Nanobody mutations against a NADAR family protein

A glutamate on a helix of the target, a NADAR family protein, stands out at this site: the starting nanobody both packs against it and hydrogen-bonds to it.

Target sequence: MQNAKVIDFFDGEWKYLSNFYGGPIIYNCLKYGTVEAAFQAQKTLLKNVQFEFTLMTAPQAKRAGRKVLLRRDWNEVKDKIMEDLVRLKFQIPKYREVLLSTGDAELVEGNWWKDTYWGVCAGIGHNKLGKILMKIRSELRRS

Starting nanobody: QVQLQESGGGLVQPGGSLRLSCAASGTTISSLNMGWYRQAPGKERELVASIFTSGITLYAESVEGRFTISRDNVKNTLYLQMNSLKPEDTAMYYCRDLLTDSWGQGTQVTVSS

In silico complex, binder last:
């Protein structure tokens, strides 16, 4: 294995590390197709609007999330919500196996669409999704 | 039970416009999450536009900026306004409640020079 210490794009064999793949995710009594759909739905507190995201693919949910009237506290809660949703996903056995199979590799959500909050683009970014994944990987090993 | 009837298709030249209609009965159109699908010969059906009860609209990338989904609650009718039509838009067009597996007969749109 020549890539032993870093996984820097969540595609191919690693696509299930991406919020765009894998589910369903049950969160607050609604069943979403993906983490992405669940996450975008939480931009509002209106349950009837959240339900509409259960009907969406990840690309659709990302687009719809830009049109939602944003809850006042979004920037205060979004990191915790993302972590909770990702934790739910990786309790599903087949996704748990994928995450654990990354060993001790550094997990980096590399992207070309300039997301420097959740991932890294052109060497720049906070990689918050990658950090969440590594945290949950450690939690799964302890259980 | 919702019944849906599409109309408004036809033959049009590239760059032209058409407005498709989808008349609903058995319920109020504004209470449904609705979509327009199309199916070209030899291809699978694809969702081209949707409108949710909240008023959120979504479009396929291939039609963004050219197509507009809307509804008229008085006439209980869903619309698809199609502008700047291209030969690639040639297909049978269907309306559908996103929660059901029921399809109408569709309306043919043909864009040819």
């Amino acid at each position: 294995m020549q890539n032993a210490k870093v996984i820097d794009f969540f595609d191919g064999e690693w696509k299930y590390l991406s919020n765009f793949y894998g589910g369903p995710i049950i969160y607050n009594c609604l069943k979403y197709g993906t983490v992405e759909a669940a996450f975008q739905a939480q931009k509002t507190l209106l349950k009837n609007v959240q339900f509409e995201f259960t009907l969406m693919t990840a690309p659709q949910a990302k687009r719809a999330g830009r049109k939602v009237l944003l809850r006042r506290d979004w920037n205060e809660v979004k990191d915790k919500i993302m972590e909770d949703l990702v934790r739910l996903k990786f309790q599903i056995p087949k996704y748990r196996e994928v995450l654990l199979s990354t060993g001790d590799a550094e997990l980096v959500e590399g992207n070309w669409w300039k997301d420097t909050y959740w991932g890294v683009c052109a060497g720049i970014g906070h990689n918050k999704l990658g950090k969440i994944l590594m945290k949950i990987r450690s939690e799964l090993r302890r259980s | 039970q919702v019944q849906l009837q599409e109309s408004g298709g036809g033959l049009v030249q590239p760059g032209g416009s058409l407005r498709l209609s989808c008349a609903a009965s058995g319920t109020t159109i504004s209470s449904l999450n609705m979509g327009w699908y199309r199916q070209a010969p030899g291809k699978e059906r694809e969702l081209v536009a949707s409108i949710f009860t909240s008023g959120i609209t979504l479009y396929a990338e291939s039609v963004e900026g050219r197509f507009t989904i809307s509804r008229d609650n008085v006439k209980n009718t869903l619309y698809l306004q199609m502008n700047s039509l291209k030969p690639e838009d040639t297909a049978m067009y269907y309306c559908r409640d996103l929660l059901t597996d029921s399809w109408g007969q569709g309306t043919q749109v043909t864009v040819s020079s």

That glutamate is target E52, and it hydrogen-bonds to binder T53 and S54 in CDR2. Nearby, binder N33, F52, L58 and L99 cover a patch that includes target L55, M56 and A64. Numbering is sequential along each chain and follows no antibody scheme.

All structures and binding outcomes here are computed rather than measured. Each trial mutates the baseline, meaning the best design so far, and is compared with it.

1. Problem: Is N to P at position 33, together with L to I at position 58, beneficial, detrimental or neutral? Solution: Detrimental, by prediction. In the baseline, N33 in CDR1 rests against target L55, while L58 in CDR2 lies against target M56, Q60, R63 and A64. The variant has no reliable bound pose. Proline constrains the backbone and isoleucine branches closer to it than leucine, so either might disturb the fit. Neither is kept.

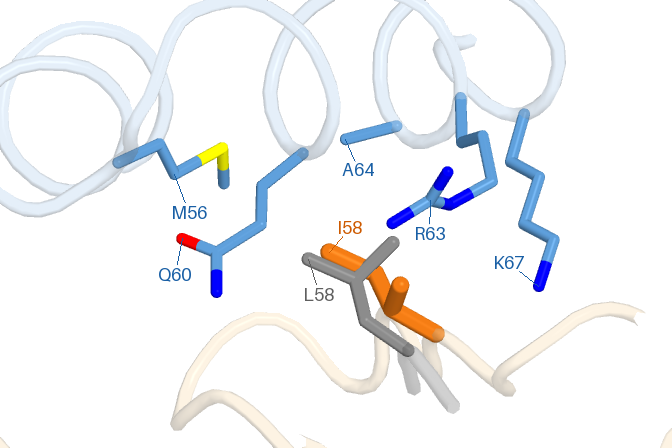
L to I at binder position 58, with the old side chain gray, the new one orange, and target M56, Q60, R63, A64 and K67 blue. Here and below, any dashes link polar atoms that lie close in one sampled model; the text follows the consensus of the predictions, so the two can differ.

2. Problem: If we introduce L to Y at position 58, should the binder improve? Solution: No, expect a large decline. Leucine fits among target M56, Q60, R63 and A64, whereas the tyrosine variant cannot be placed with confidence. A long, rigid ring may be too bulky for this spot beside the helix, and L58 stays.

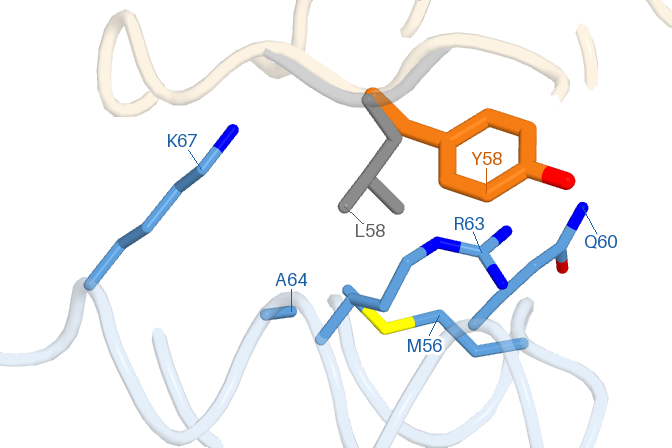
L to Y at binder position 58, overlaid on the baseline pose, with target M56, Q60, R63 and A64.

3. Problem: True or false: S to D at position 54 favors binding. Solution: False; it is predicted to disfavor binding strongly. Binder S54 hydrogen-bonds to target E52 through backbone and side chain, and no dependable pose emerges with aspartate. Replacing a hydroxyl donor with a negative charge beside glutamate plausibly causes repulsion. The baseline keeps serine.

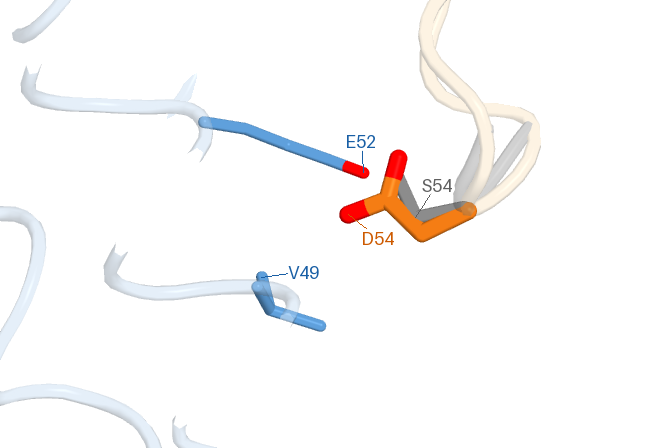
S to D at binder position 54, overlaid on the baseline pose, with target V49 and E52.

4. Problem: Classify the effect of S to T at position 54 on affinity: enhancing, neutral or detrimental? Solution: Detrimental, with a large predicted loss. Threonine retains the hydroxyl that serine offers target E52, yet the variant's placement is uncertain. Its extra methyl may crowd the loop or turn the hydroxyl away, suggesting that size matters here as well as chemistry. Serine stays.

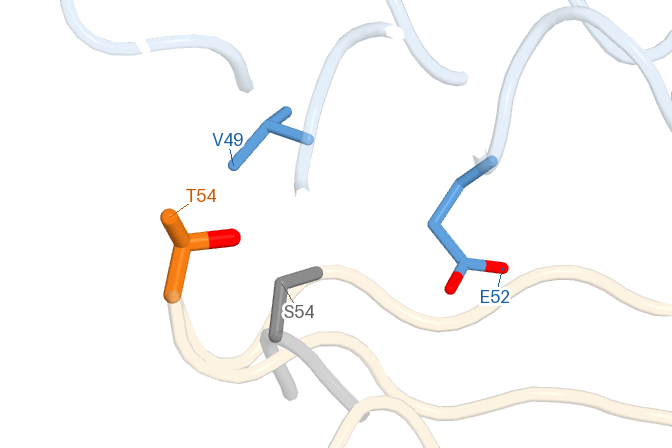
S to T at binder position 54, with target V49 and E52.

5. Problem: Does F to V at position 52 weaken or strengthen the binder's grip? Solution: It greatly weakens the predicted grip. The ring of binder F52, in CDR2, spans target E52, L55 and M56, and with valine no convincing complex forms. Valine is also hydrophobic but is probably too short to cover that surface, so the ring is retained.

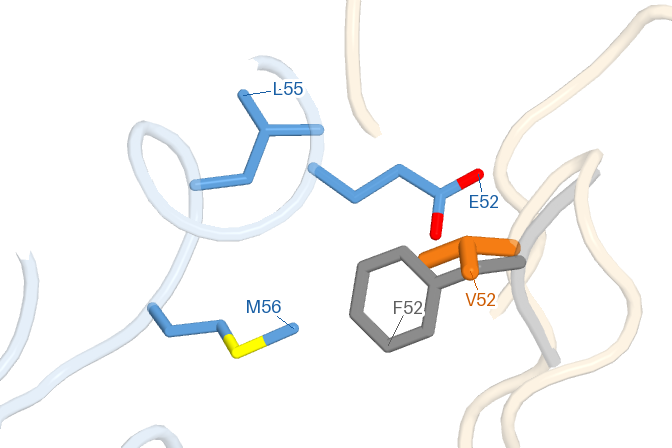
F to V at binder position 52, overlaid on the baseline pose, with target E52, L55 and M56.

6. Problem: Can we make N to R at position 33 without losing binding? Solution: No, predicted binding drops sharply. Asparagine sits against target L55, while the arginine variant finds no trustworthy pose. A long, charged side chain is probably hard to accommodate against that leucine. The baseline is unchanged.

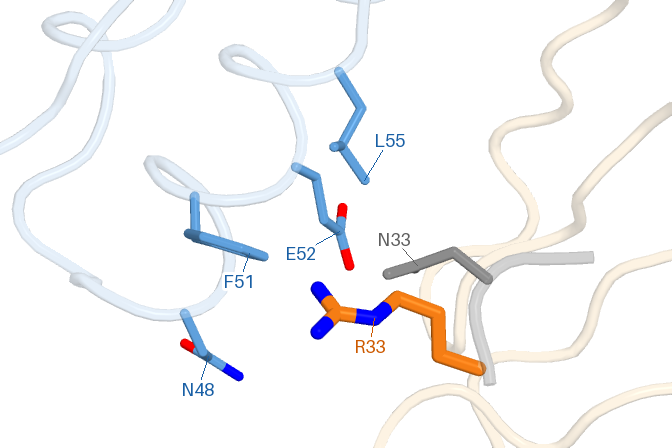
N to R at binder position 33, with target N48, F51, E52 and L55.

7. Problem: Choose a label for N to D at position 33: beneficial, detrimental or neutral. Solution: Strongly detrimental, by prediction. Aspartate nearly matches the shape of the asparagine that meets target L55, but the bound arrangement becomes uncertain. Partly burying a charge, losing the amide donor or approaching target E52 could each be responsible. N33 stays.

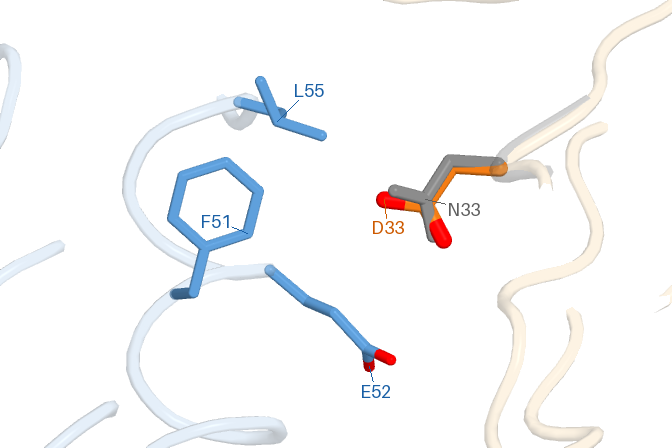
N to D at binder position 33, overlaid on the baseline pose, with target F51, E52 and L55.

8. Problem: Should we expect I to V at position 56 to improve the binder? Solution: No, expect a steep decline. Binder I56, in CDR2, only grazes target V49, E52, A64, K67 and V68, yet removing a single carbon leaves no reliable pose. Such light contacts do not readily explain so large a loss, although together they may amount to a close fit. Isoleucine is retained.

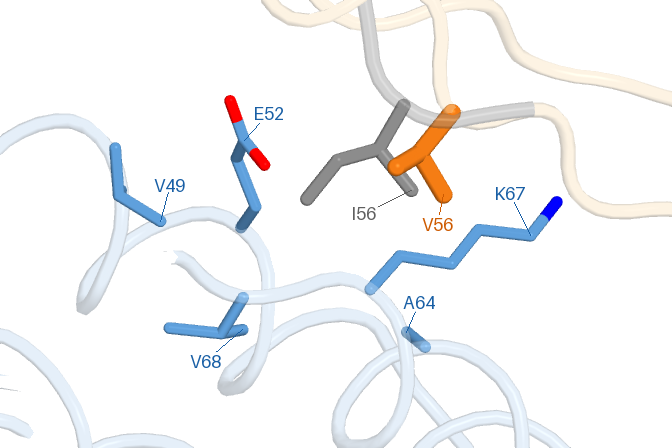
I to V at binder position 56, with target V49, E52, A64, K67 and V68.

9. Problem: True or false: relative to the baseline, Y to T at position 59 favors binding. Solution: True, binding is predicted to improve. This CDR2 position brushes target R63 both before and after, so the contacts do not explain the gain. A smaller side chain may simply sit more easily at the edge of the interface. T59 enters the baseline.

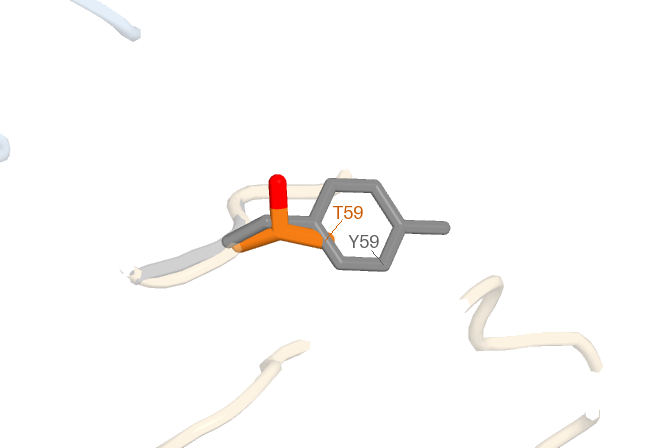
Y to T at binder position 59, with no target residue close enough to be drawn.

10. Problem: Is I to F at position 56 enhancing, neutral or detrimental for affinity? Solution: Detrimental, by a wide computed margin. Isoleucine lightly touches target V49, E52, A64, K67 and V68, and the phenylalanine variant cannot be positioned with confidence. Since both a smaller and a larger hydrophobic residue fare badly, the space probably calls for a particular shape. I56 stays.

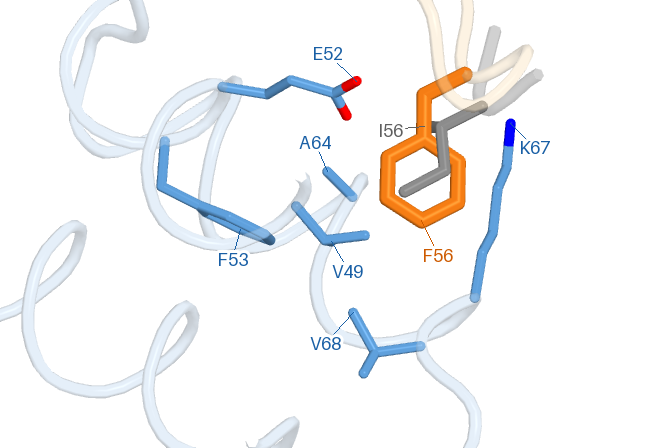
I to F at binder position 56, with target V49, E52, F53, A64, K67 and V68.

11. Problem: Does L to I at position 58, on its own, strengthen or weaken the grip? Solution: It weakens the modelled grip. Isoleucine still meets target Q60 and A64 but loses leucine's packing against M56 and R63. The side chains are isomers, so the position of the branch is the likely cause. This mutation may also account for some of the decline in trial 1, and it is not kept.

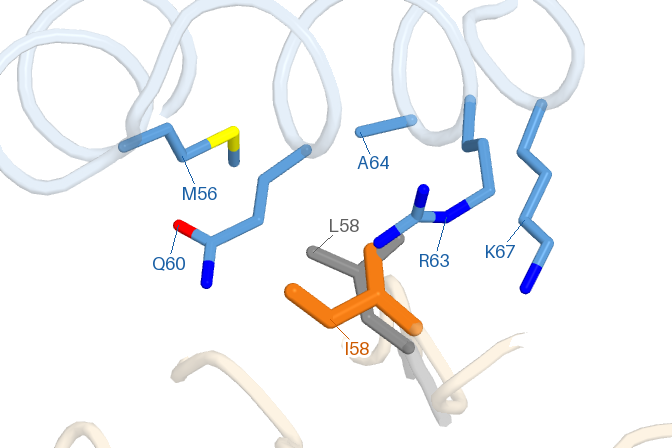
L to I at binder position 58, with target M56, Q60, R63, A64 and K67.

12. Problem: Can we combine N to W at position 33 with L to E at position 58 and preserve binding? Solution: No, expect binding to fall a long way. The baseline's packing at target L55 and around M56 and A64 gives way to an uncertain pose. Tryptophan adds bulk, and glutamate puts a charge where leucine packs, albeit near target R63. Their effects cannot be separated, and both are dropped.

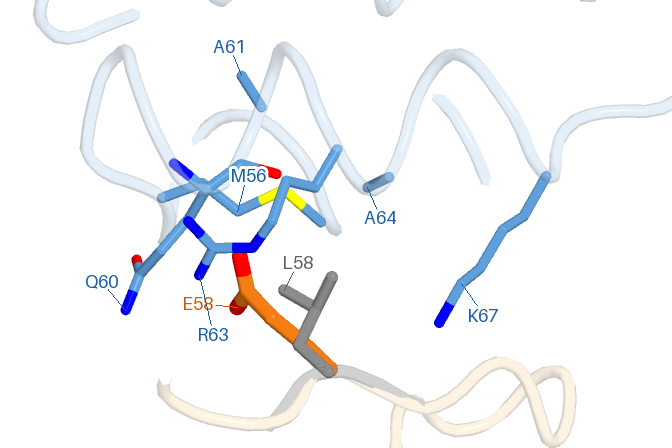
L to E at binder position 58, overlaid on the baseline pose, with target M56, Q60, R63 and A64.

13. Problem: Which label fits T to V at position 53 plus T to D at position 59: beneficial, detrimental or neutral? Solution: Beneficial, by prediction. Binder V53 gives up threonine's side-chain hydrogen bond to target E52 but keeps the backbone one. Where T59 only skims target R63, D59 makes a salt bridge and a backbone hydrogen bond with it. Charge pairing is a plausible contributor, but neither mutation is tested alone. Both enter the baseline.

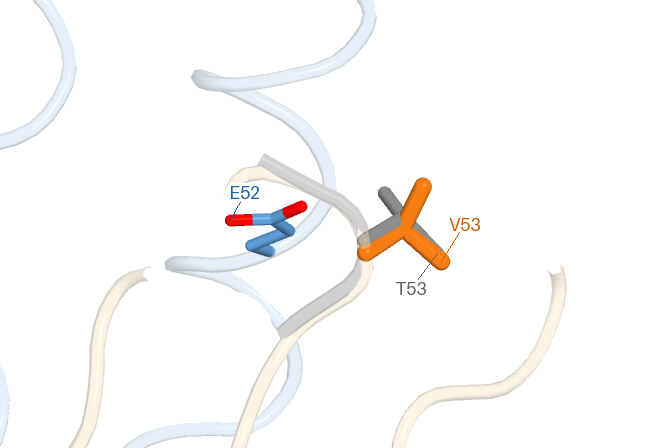
T to V at binder position 53, with target E52.

14. Problem: If we introduce F to Y at position 52, should the binder improve? Solution: Yes, improvement is expected. Tyrosine covers target E52, L55 and M56 just as phenylalanine does. Elsewhere, binder L58 loses its packing with target M56, and binder L99 with target L55, so the contacts offer no clear reason for the gain. The hydroxyl may suit the polar rim of the patch. Y52 is carried forward.

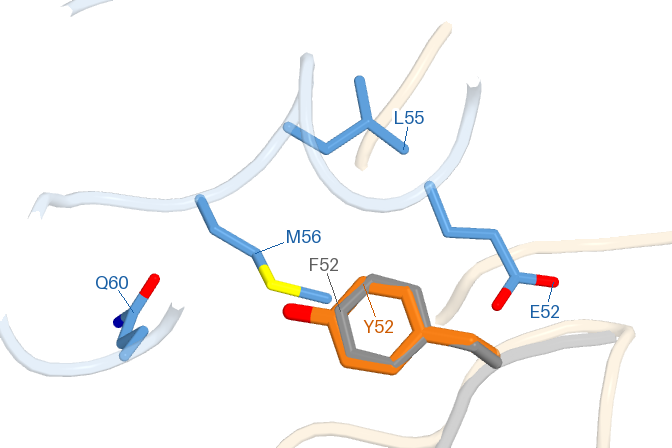
F to Y at binder position 52, with target E52, L55, M56 and Q60.

15. Problem: True or false: T to S at position 100 favors binding. Solution: False; predicted binding is about the same. Neither residue at this CDR3 position has a consistent contact with the target, which probably explains why the methyl matters little. Binder L58 regains its packing with target M56 without evident benefit, and the baseline keeps T100.

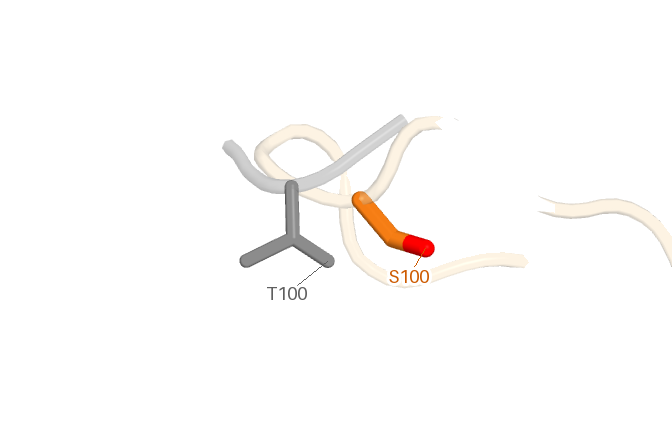
T to S at binder position 100, with no target residue close enough to be drawn.

16. Problem: Classify S to R at position 31 together with L to K at position 98: enhancing, neutral or detrimental? Solution: Neutral for predicted affinity. Position 31 in CDR1 and position 98 in CDR3 make no lasting contact with the target before or after. The new positive charges apparently find no partner, and neither mutation is adopted.

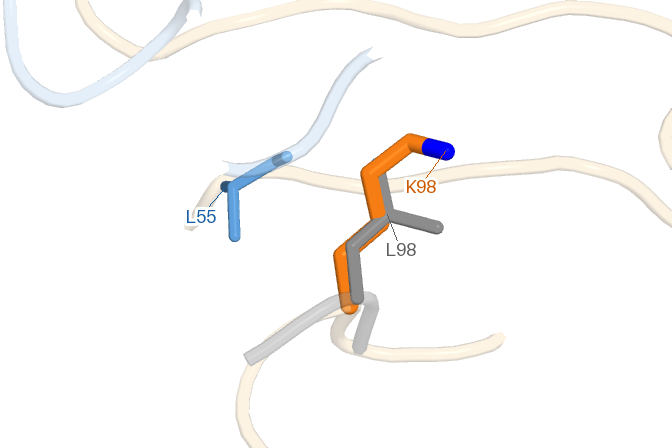
L to K at binder position 98, with target L55.

17. Problem: Does N to S at position 33, combined with Y to F at position 52, weaken or strengthen the grip? Solution: It weakens the predicted grip greatly. Binder S33 loses asparagine's contact with target L55, although binder L99 returns to that leucine. F52 covers the same target residues as Y52. Trial 14 shows that phenylalanine alone carries a cost, and the larger drop here suggests that serine adds to it. Neither is kept.

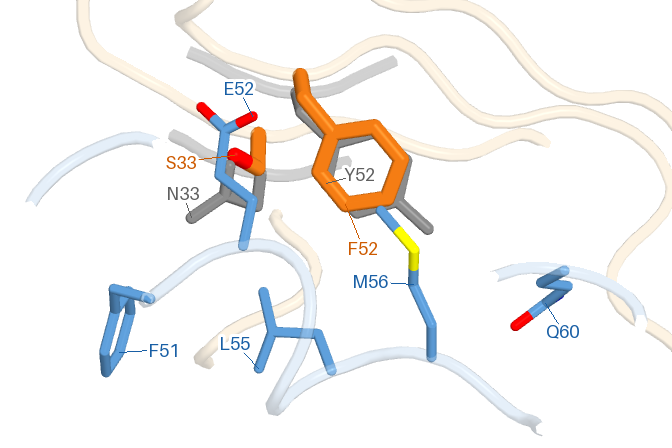
N to S at binder position 33 and Y to F at position 52, with target F51, E52, L55, M56 and Q60.

18. Problem: Can we make S to R at position 31 alone without losing binding? Solution: Yes, binding is expected to hold steady. Neither serine nor arginine engages the target consistently, and renewed packing of binder L99 against target L55 brings no clear gain. As in trial 16, the position seems tolerant because it lies outside the interface. The baseline keeps S31.

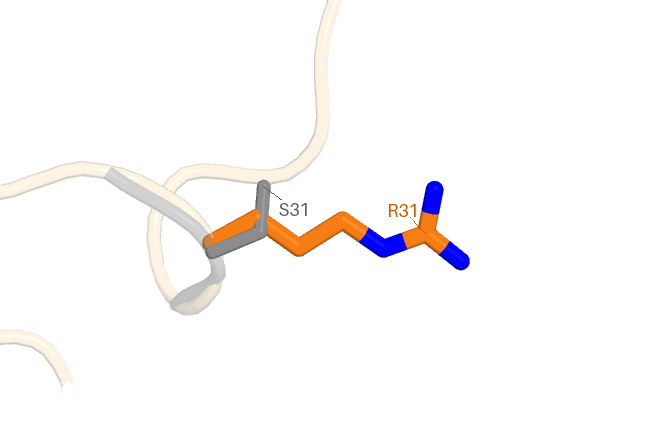
S to R at binder position 31, with no target residue close enough to be drawn.

The best design overall comes from trial 14. Relative to the start, it carries F to Y at position 52, T to V at position 53 and Y to D at position 59. It is predicted to bind far better, with a confidently modelled interface.

Final nanobody: QVQLQESGGGLVQPGGSLRLSCAASGTTISSLNMGWYRQAPGKERELVASIYVSGITLDAESVEGRFTISRDNVKNTLYLQMNSLKPEDTAMYYCRDLLTDSWGQGTQVTVSS

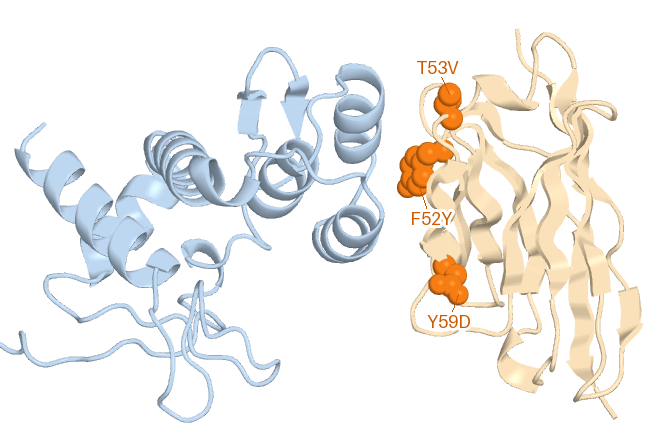
The whole final complex, with the target pale blue, the binder pale orange and the side chains that differ from the start as orange spheres.

Against this target, the predictions favor an interface carried mainly by CDR2. Binder position 52 needs an aromatic ring over target E52, L55 and M56, preferably tyrosine. Serine at 54 hydrogen-bonds to target E52, while backbone hydrogen bonds link binder V53 to the same glutamate and binder T57 to target K67. Aspartate at 59 pairs with target R63 and is favored in combination with valine at 53. Hydrophobic shape also appears to matter, with isoleucine preferred at 56 and leucine at 58. Outside CDR2, the neutral amide of binder N33 rests against target L55, and binder L99 meets target F51.

The predictions argue against shrinking binder position 52, placing aspartate or threonine at 54, resizing 56, reshaping 58 or replacing N33, notably with a charged residue. The mutations tried at 31, 98 and 100 are tolerated but offer no predicted gain.